Redesigning a minibinder against a putative integron gene cassette protein

Our target is a putative integron gene cassette protein from bacteria.

Here is its sequence: MKHLELLGTPLKSEFLFDLLETYDVQVVYEYDRTHENLPDQYHAEIPELGLQFVFDENQMLRTLFVAPVDITTFNPFEDDERVRTFASKSEARQHAKDNDVPSSEGEADFMGEHRDWIRFERASYSVHYEYVDSALKMITLQTTNA

And here is the starting binder: GVEVDLEDFEDDNIRVRDVRVGEIEAGDEDRIRIRITLYDVDDEDDEWIVTLVFNEDGNLVRMTYTFPDGTPGLEYIRN

Structure prediction before any mutation:
Amino acid sequence: MKHLELLGTPLKSEFLFDLLETYDVQVVYEYDRTHENLPDQYHAEIPELGLQFVFDENQMLRTLFVAPVDITTFNPFEDDERVRTFASKSEARQHAKDNDVPSSEGEADFMGEHRDWIRFERASYSVHYEYVDSALKMITLQTTNA
Amino acid sequence: GVEVDLEDFEDDNIRVRDVRVGEIEAGDEDRIRIRITLYDVDDEDDEWIVTLVFNEDGNLVRMTYTFPDGTPGLEYIRN
């Protein structure tokens, strides 16, 4: 299974259900009381795999956060060139140029840290790379349609 | 109570535009959600949203960002 193959799949899919059960993951349902019509969400995390799952109100996976971790346990995910790690924003930018991948980028300083990001835009999903003090902090996979 | 120092989110070019406080329910627990909208003084259409979620005891359990391009980011989680 590749990380991108999970986007848009239901929480109760066989693979996700078995994965979450294997790591004894609690799925947290968050109910918004703000009366501003913010949608309900379901959250699950697997720290051992560096994963955070965000499901929409219909229990479909919309966002997957992938943190760099040293995995000492069984890793159920295959390598995927579309979600390869880049050690720097410059390397990610060069890859996007070389492969004609539409991208946007930005940077900011706040909370005592320098943050850089670059987002690759694909037809049905985005891959976002965030760097903090020039080190890869997080890869965020997100559907472009609900 | 919950106490947030807004100066922690500002620097030379980043300012607070708005702060909204809301409630969410998570399982059997009530939580407080604080959404802080930040903007870049050199490009005021570039906005960050910092979302902080506190449990009933006032402890931070999640901190996320919304980047200017709309992508969510995760800083901290301790559900």
């Amino acid at each position: 299974m590749k990380h991108l193959e999970l986007l848009g799949t239901p929480l109760k899919s066989e693979f996700l259900f078995d994965l979450l059960e294997t790591y004894d993951v609690q799925v947290v349902y968050e109910y918004d009381r703000t009366h501003e019509n913010l949608p309900d969400q379901y959250h699950a995390e697997i720290p051992e795999l560096g994963l955070q799952f965000v499901f929409d109100e219909n229990q479909m996976l919309r966002t997957l956060f992938v943190a760099p971790v040293d995995i000492t346990t069984f890793n159920p995910f295959e390598d995927d060139e579309r979600v390869r790690t880049f050690a720097s924003k410059s390397e990610a930018r060069q890859h996007a140029k070389d492969n004609d991948v539409p991208s946007s980028e930005g940077e900011a300083d706040f909370m005592g840290e320098h943050r850089d990001w670059i987002r690759f835009e694909r037809a049905s999903y985005s891959v976002h790379y965030e760097y903090v003090d020039s080190a890869l902090k997080m890869i965020t996979l997100q559907t472009t349609n609900a | 109570g919950v106490e947030v120092d807004l100066e922690d989110f500002e620097d030379d070019n980043i300012r607070v535009r708005d702060v909204r406080v809301g409630e969410i329910e998570a399982g059997d627990e009530d939580r407080i959600r604080i959404r802080i909208t930040l903007y870049d003084v050199d490009d005021e259409d570039d906005e960050w949203i910092v979302t902080l979620v506190f449990n009933e005891d006032g402890n931070l359990v999640r901190m996320t960002y919304t980047f200017p391009d709309g992508t969510p980011g995760l800083e901290y989680i301790r559900n």

Nothing here is measured in an experiment: the structures and binding effects are all computed predictions.

We begin with F9Y, which likely leaves predicted complex formation unaffected. This binder loop residue rests against target Met111 with or without the added hydroxyl, though binder Ile77 loses touch with target Glu45. The starting design remains our baseline, the best so far.

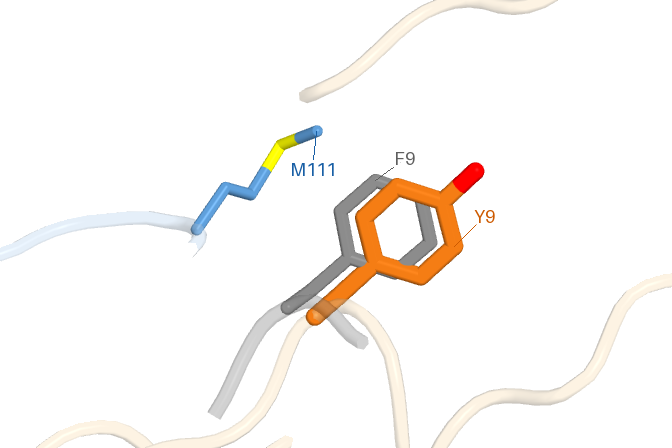
F9Y beside target Met111, with the old side chain in gray, the new one in orange and the target in blue. These views use one predicted model apiece and draw its polar contacts as dashes; the discussion ignores those that don't recur across predictions.

M63V is predicted to be inconsequential for binding. In the binder's fourth strand, methionine lies against target Met111, which the shorter valine hardly reaches. That contact seems dispensable, and the baseline stays.

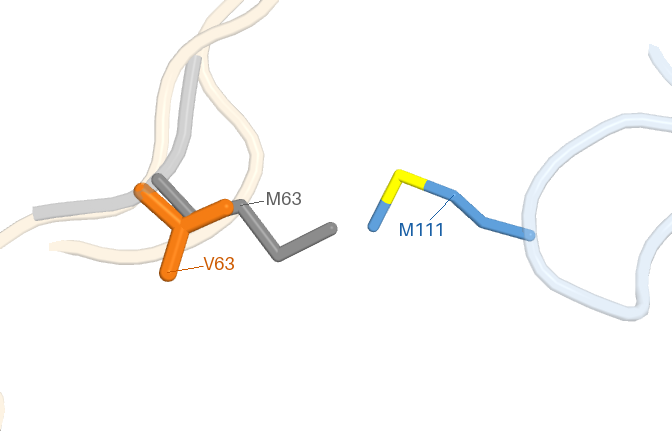
M63V beside target Met111.

With E25Q and L74P together, interaction with the target is expected to be disfavored. In the binder's first strand, Gln25 keeps the backbone hydrogen bond to target Tyr31 but, being neutral, loses the salt bridge to target Arg33. In the fifth strand, Pro74 still meets target Phe65 and Met138 but leaves Gln52, while binder Glu75 loses its salt bridge to target Arg115. We cannot separate the two effects here, and neither mutation is kept.

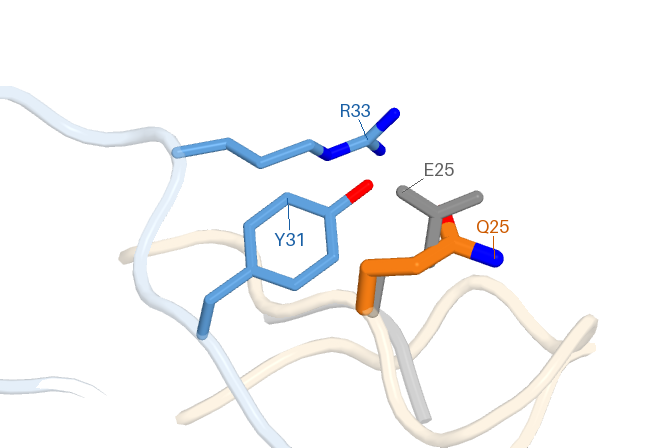
E25Q with target Tyr31 and Arg33.

The F67N mutant is predicted to bind on par with the baseline. Phe67, in the binder's fourth strand, sits against target Trp117, His128 and Glu130, whereas asparagine only grazes His128. New packing by binder Pro72 and Glu75 may compensate, but the contacts do not really explain this tolerance. We keep phenylalanine.

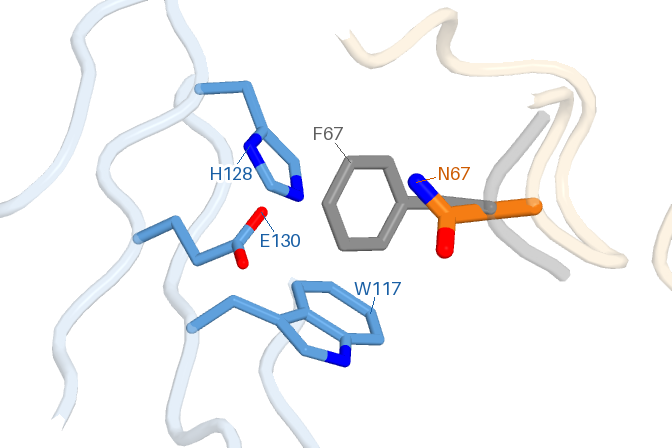
F67N with target Trp117, His128 and Glu130.

The G73S mutant, as modelled, binds more tightly than the baseline. Glycine in the binder's fifth strand only brushes target Phe65. Serine brings a hydroxyl that hydrogen-bonds to target Glu130, and neighboring binder Pro72 gains packing and a backbone hydrogen bond with target Thr140. A small donor facing a carboxylate plausibly accounts for the gain. This becomes our baseline.

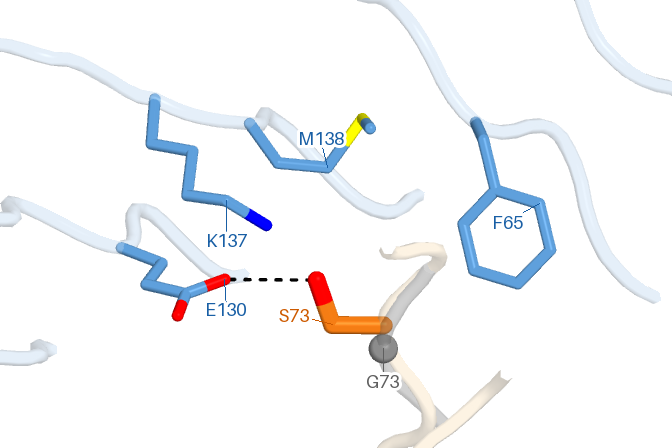
G73S with target Phe65, Glu130, Lys137 and Met138.

E3T likely makes no difference to modelled complex formation. Neither glutamate nor threonine in this binder loop has a lasting contact with the target, and we set the mutation aside.

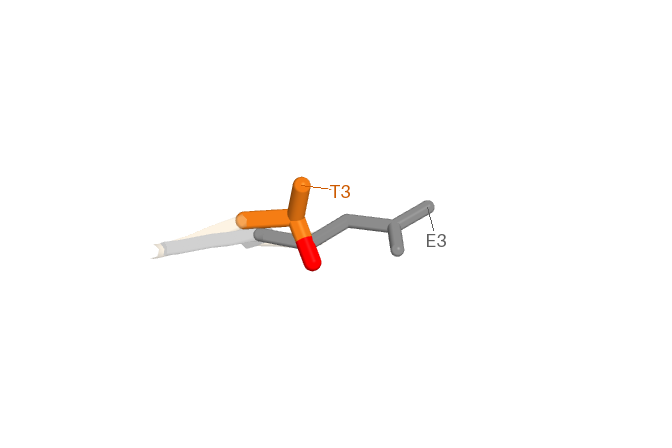
E3T, with no target residue near enough to draw.

F9Y, now on the Ser73 background, is predicted to have no real effect on binding. Either ring lies against target Met111, so the hydroxyl again appears to add nothing. The binder keeps Phe9.

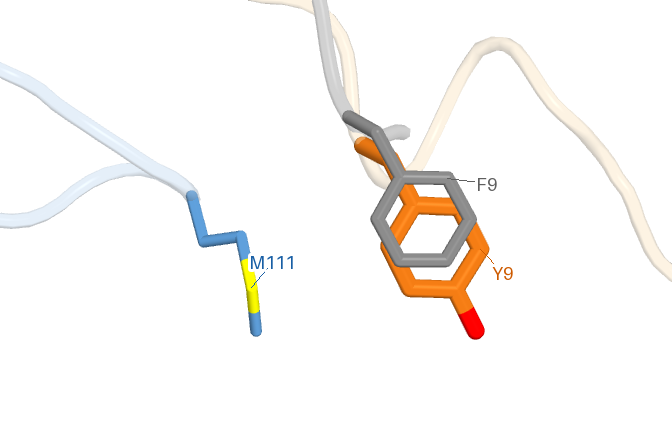
F9Y next to target Met111.

Under E56L combined with L74P, the interaction is expected to be unaffected. Binder position 56 is in a loop and makes no persistent target contact either way. In this baseline, binder Leu74 touches target Gln52 and Phe65, and proline adds Met138. Elsewhere, salt bridges are both gained and lost. Neither mutation is carried forward.

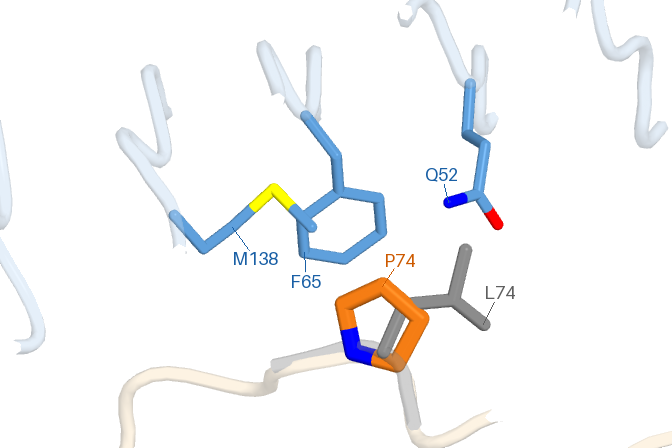
L74P with target Gln52, Phe65 and Met138.

The D42N mutant is expected to match the baseline in binding. It removes a negative charge from a binder loop position that does not engage the target before or after, and the baseline stands.

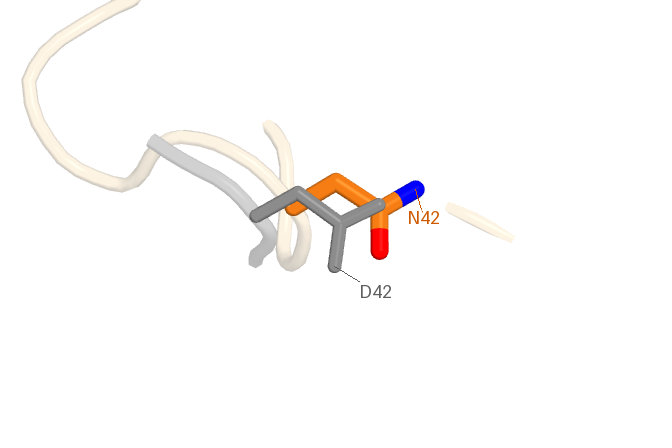
D42N, with no target residue close enough to show.

The mutant carrying T71H and E75W is computed to bind far less tightly than the baseline. Both positions lie in the binder's fifth strand. Thr71 hydrogen-bonds to target Arg119 and nestles against target His128 and Thr140. Histidine keeps those partners, but backbone hydrogen bonds disappear between binder Asp69 and target Arg119, and between binder Pro72 and target Thr140. Meanwhile, tryptophan at 75 trades a salt bridge with target Lys137 for packing against target Arg115. Crowding, the lost charge pair or both could be responsible. We keep neither mutation.

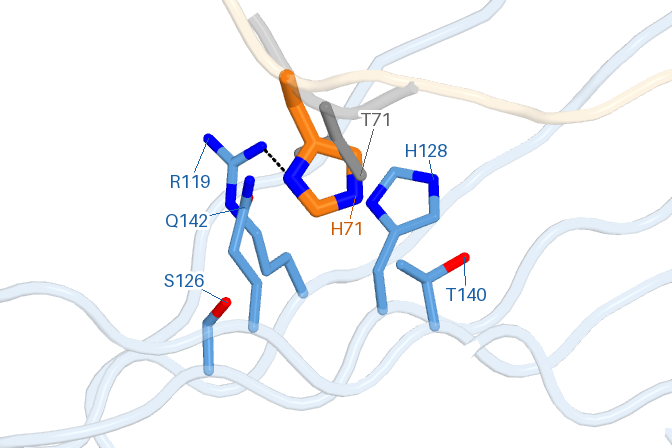
T71H with target Arg119, His128, Thr140 and nearby residues.

R35K with I77Y likely leaves predicted complex formation as it is. Arg35, in the binder's second strand, forms a salt bridge with target Glu36 and touches target Leu38, while lysine holds neither despite its matching charge. In the fifth strand, tyrosine meets target Glu45 and Gln52 just as isoleucine does. The pair seems tolerated, but is not adopted.

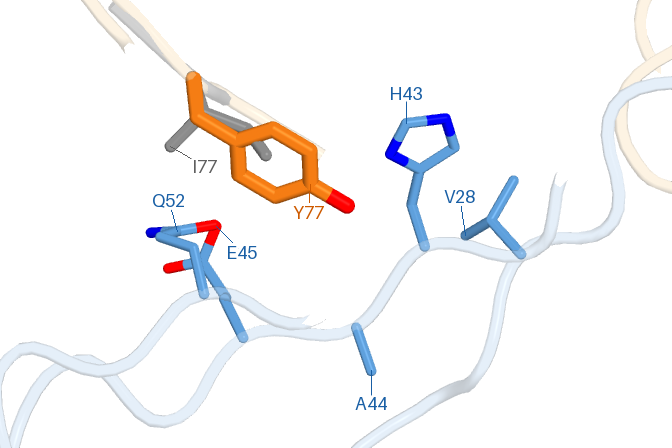
I77Y with target Glu45, Gln52 and nearby residues.

T71Y on its own is predicted to be very harmful to binding. Tyrosine lies against target Arg119, His128 and Thr140 and hydrogen-bonds to the Thr140 backbone. However, threonine's hydrogen bond to Arg119 goes, as does the packing of binder Pro72 against target Thr140. The histidine mutant keeps an Arg119 bond and also fares badly, so bulk may be the shared problem, although E75W clouds that comparison. The binder keeps Thr71.

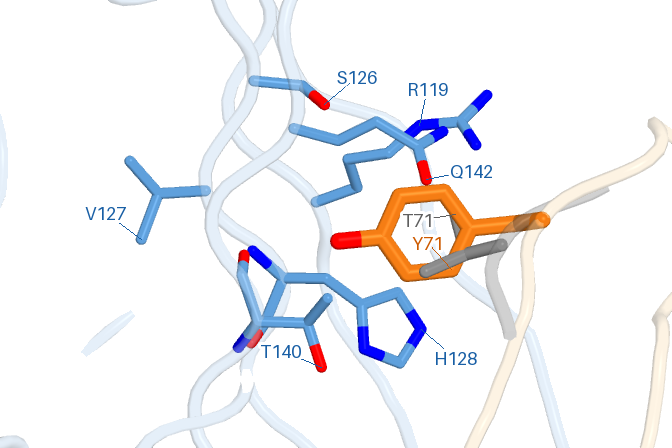
T71Y with target Arg119, His128, Thr140 and their neighbors.

With Y65S, we expect the interaction to be strongly disfavored. In the baseline, this fourth-strand tyrosine fits against target Phe110, Met111, Arg115 and Glu130, and hydrogen-bonds to target Arg115, Glu130 and Lys137. Serine scarcely reaches Phe110, and some contacts along the binder's first strand vanish too. Both side chains have a hydroxyl, so the ring probably matters both for covering nonpolar surface and for carrying that hydroxyl to its charged partners. Tyrosine stays.

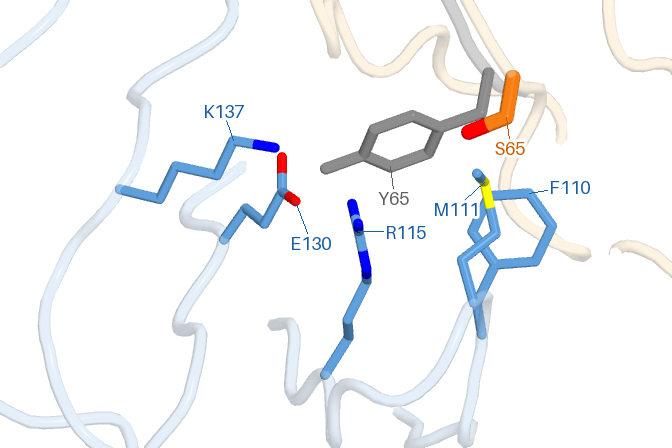
Y65S with target Phe110, Met111, Arg115, Glu130 and Lys137.

The R31Y mutant is predicted to show weaker binding than the baseline. Arg31, in the binder's second strand, makes a salt bridge with target Glu30, while tyrosine finds no stable partner. The backbone hydrogen bond between binder Gly27 and target Tyr29 also goes. Positive charge appears useful here, and we keep arginine.

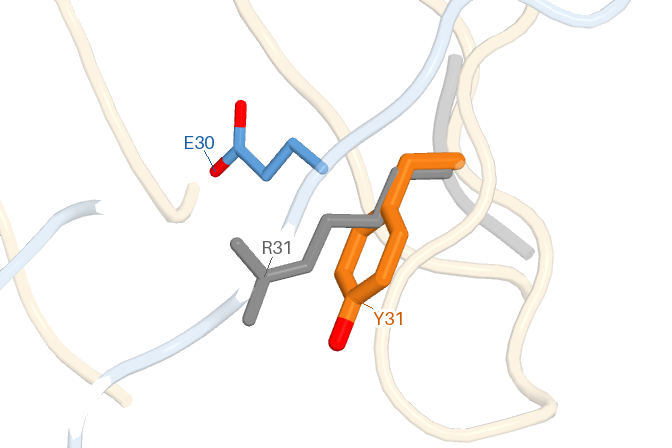
R31Y beside target Glu30.

The R62L mutant, as computed, binds less tightly than the baseline. From the binder's fourth strand, Arg62 pairs with that same target Glu30 and leans on target His43. Leucine does neither, and binder Arg31 loses its own bridge to Glu30. This suggests a linked set of charged contacts that a hydrophobic side chain cannot support. The baseline is unchanged.

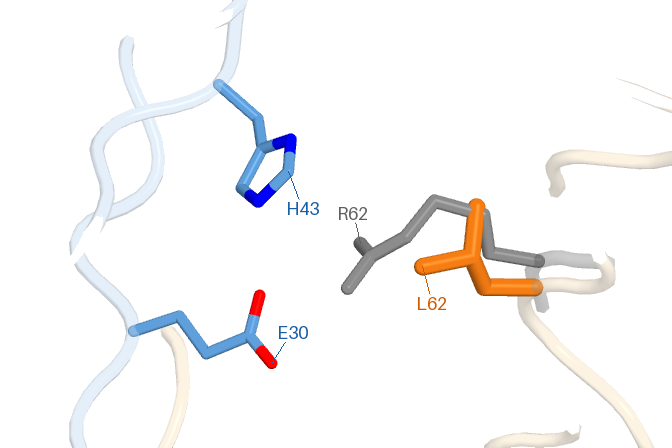
R62L with target Glu30 and His43.

D11N together with L74P is predicted to favor complex formation. Asp11, in a binder loop, only skims target Asp109 and Gly112. Asparagine hydrogen-bonds to the Asp109 backbone, and its neutral amide may also ease repulsion from that acidic residue. Binder Pro74 again adds target Met138 to Gln52 and Phe65, and binder Glu75 picks up target Met111, although backbone hydrogen bonds to target Tyr29 and Thr140 are lost. Since L74P brings no gain in its other pairings, D11N is a tempting explanation, but neither is tested alone. Both are kept.

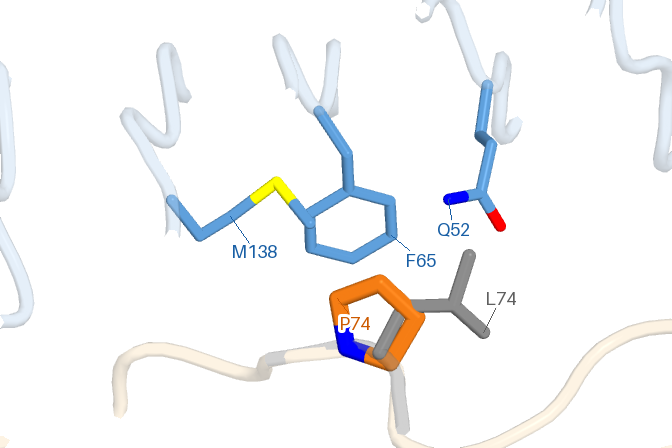
L74P among target Gln52, Phe65 and Met138.

Our best design therefore carries D11N, G73S and L74P. It is predicted to bind far better than the starting binder, and its interface is modelled with confidence.

Here is its sequence: GVEVDLEDFENDNIRVRDVRVGEIEAGDEDRIRIRITLYDVDDEDDEWIVTLVFNEDGNLVRMTYTFPDGTPSPEYIRN

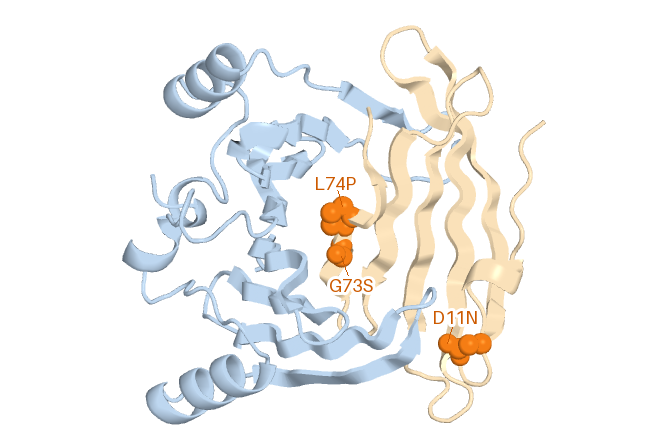
The whole final complex, with the target in pale blue, the binder in pale orange and the side chains that differ from the start as orange spheres.

So what does this target want from a binder? The predictions favor tyrosine at binder position 65, with its ring against target Phe110 and Met111 and its hydroxyl among charged residues. They favor small hydroxyl-bearing side chains in the binder's fifth strand, Thr71 facing target Arg119 and Ser73 facing target Glu130. Near the backbone pairing of the binder's first strand with the target, they favor arginines at binder positions 31 and 62 to meet target Glu30. A neutral amide at binder position 11 and proline at 74 are favored as a pair.

The predictions argue against shrinking binder Tyr65, putting a large ring at 71, replacing either of those arginines with an uncharged residue, or combining E25Q with L74P. The single mutations at binder positions 3, 9, 42, 63 and 67 make little predicted difference, even where the side chain touches the target.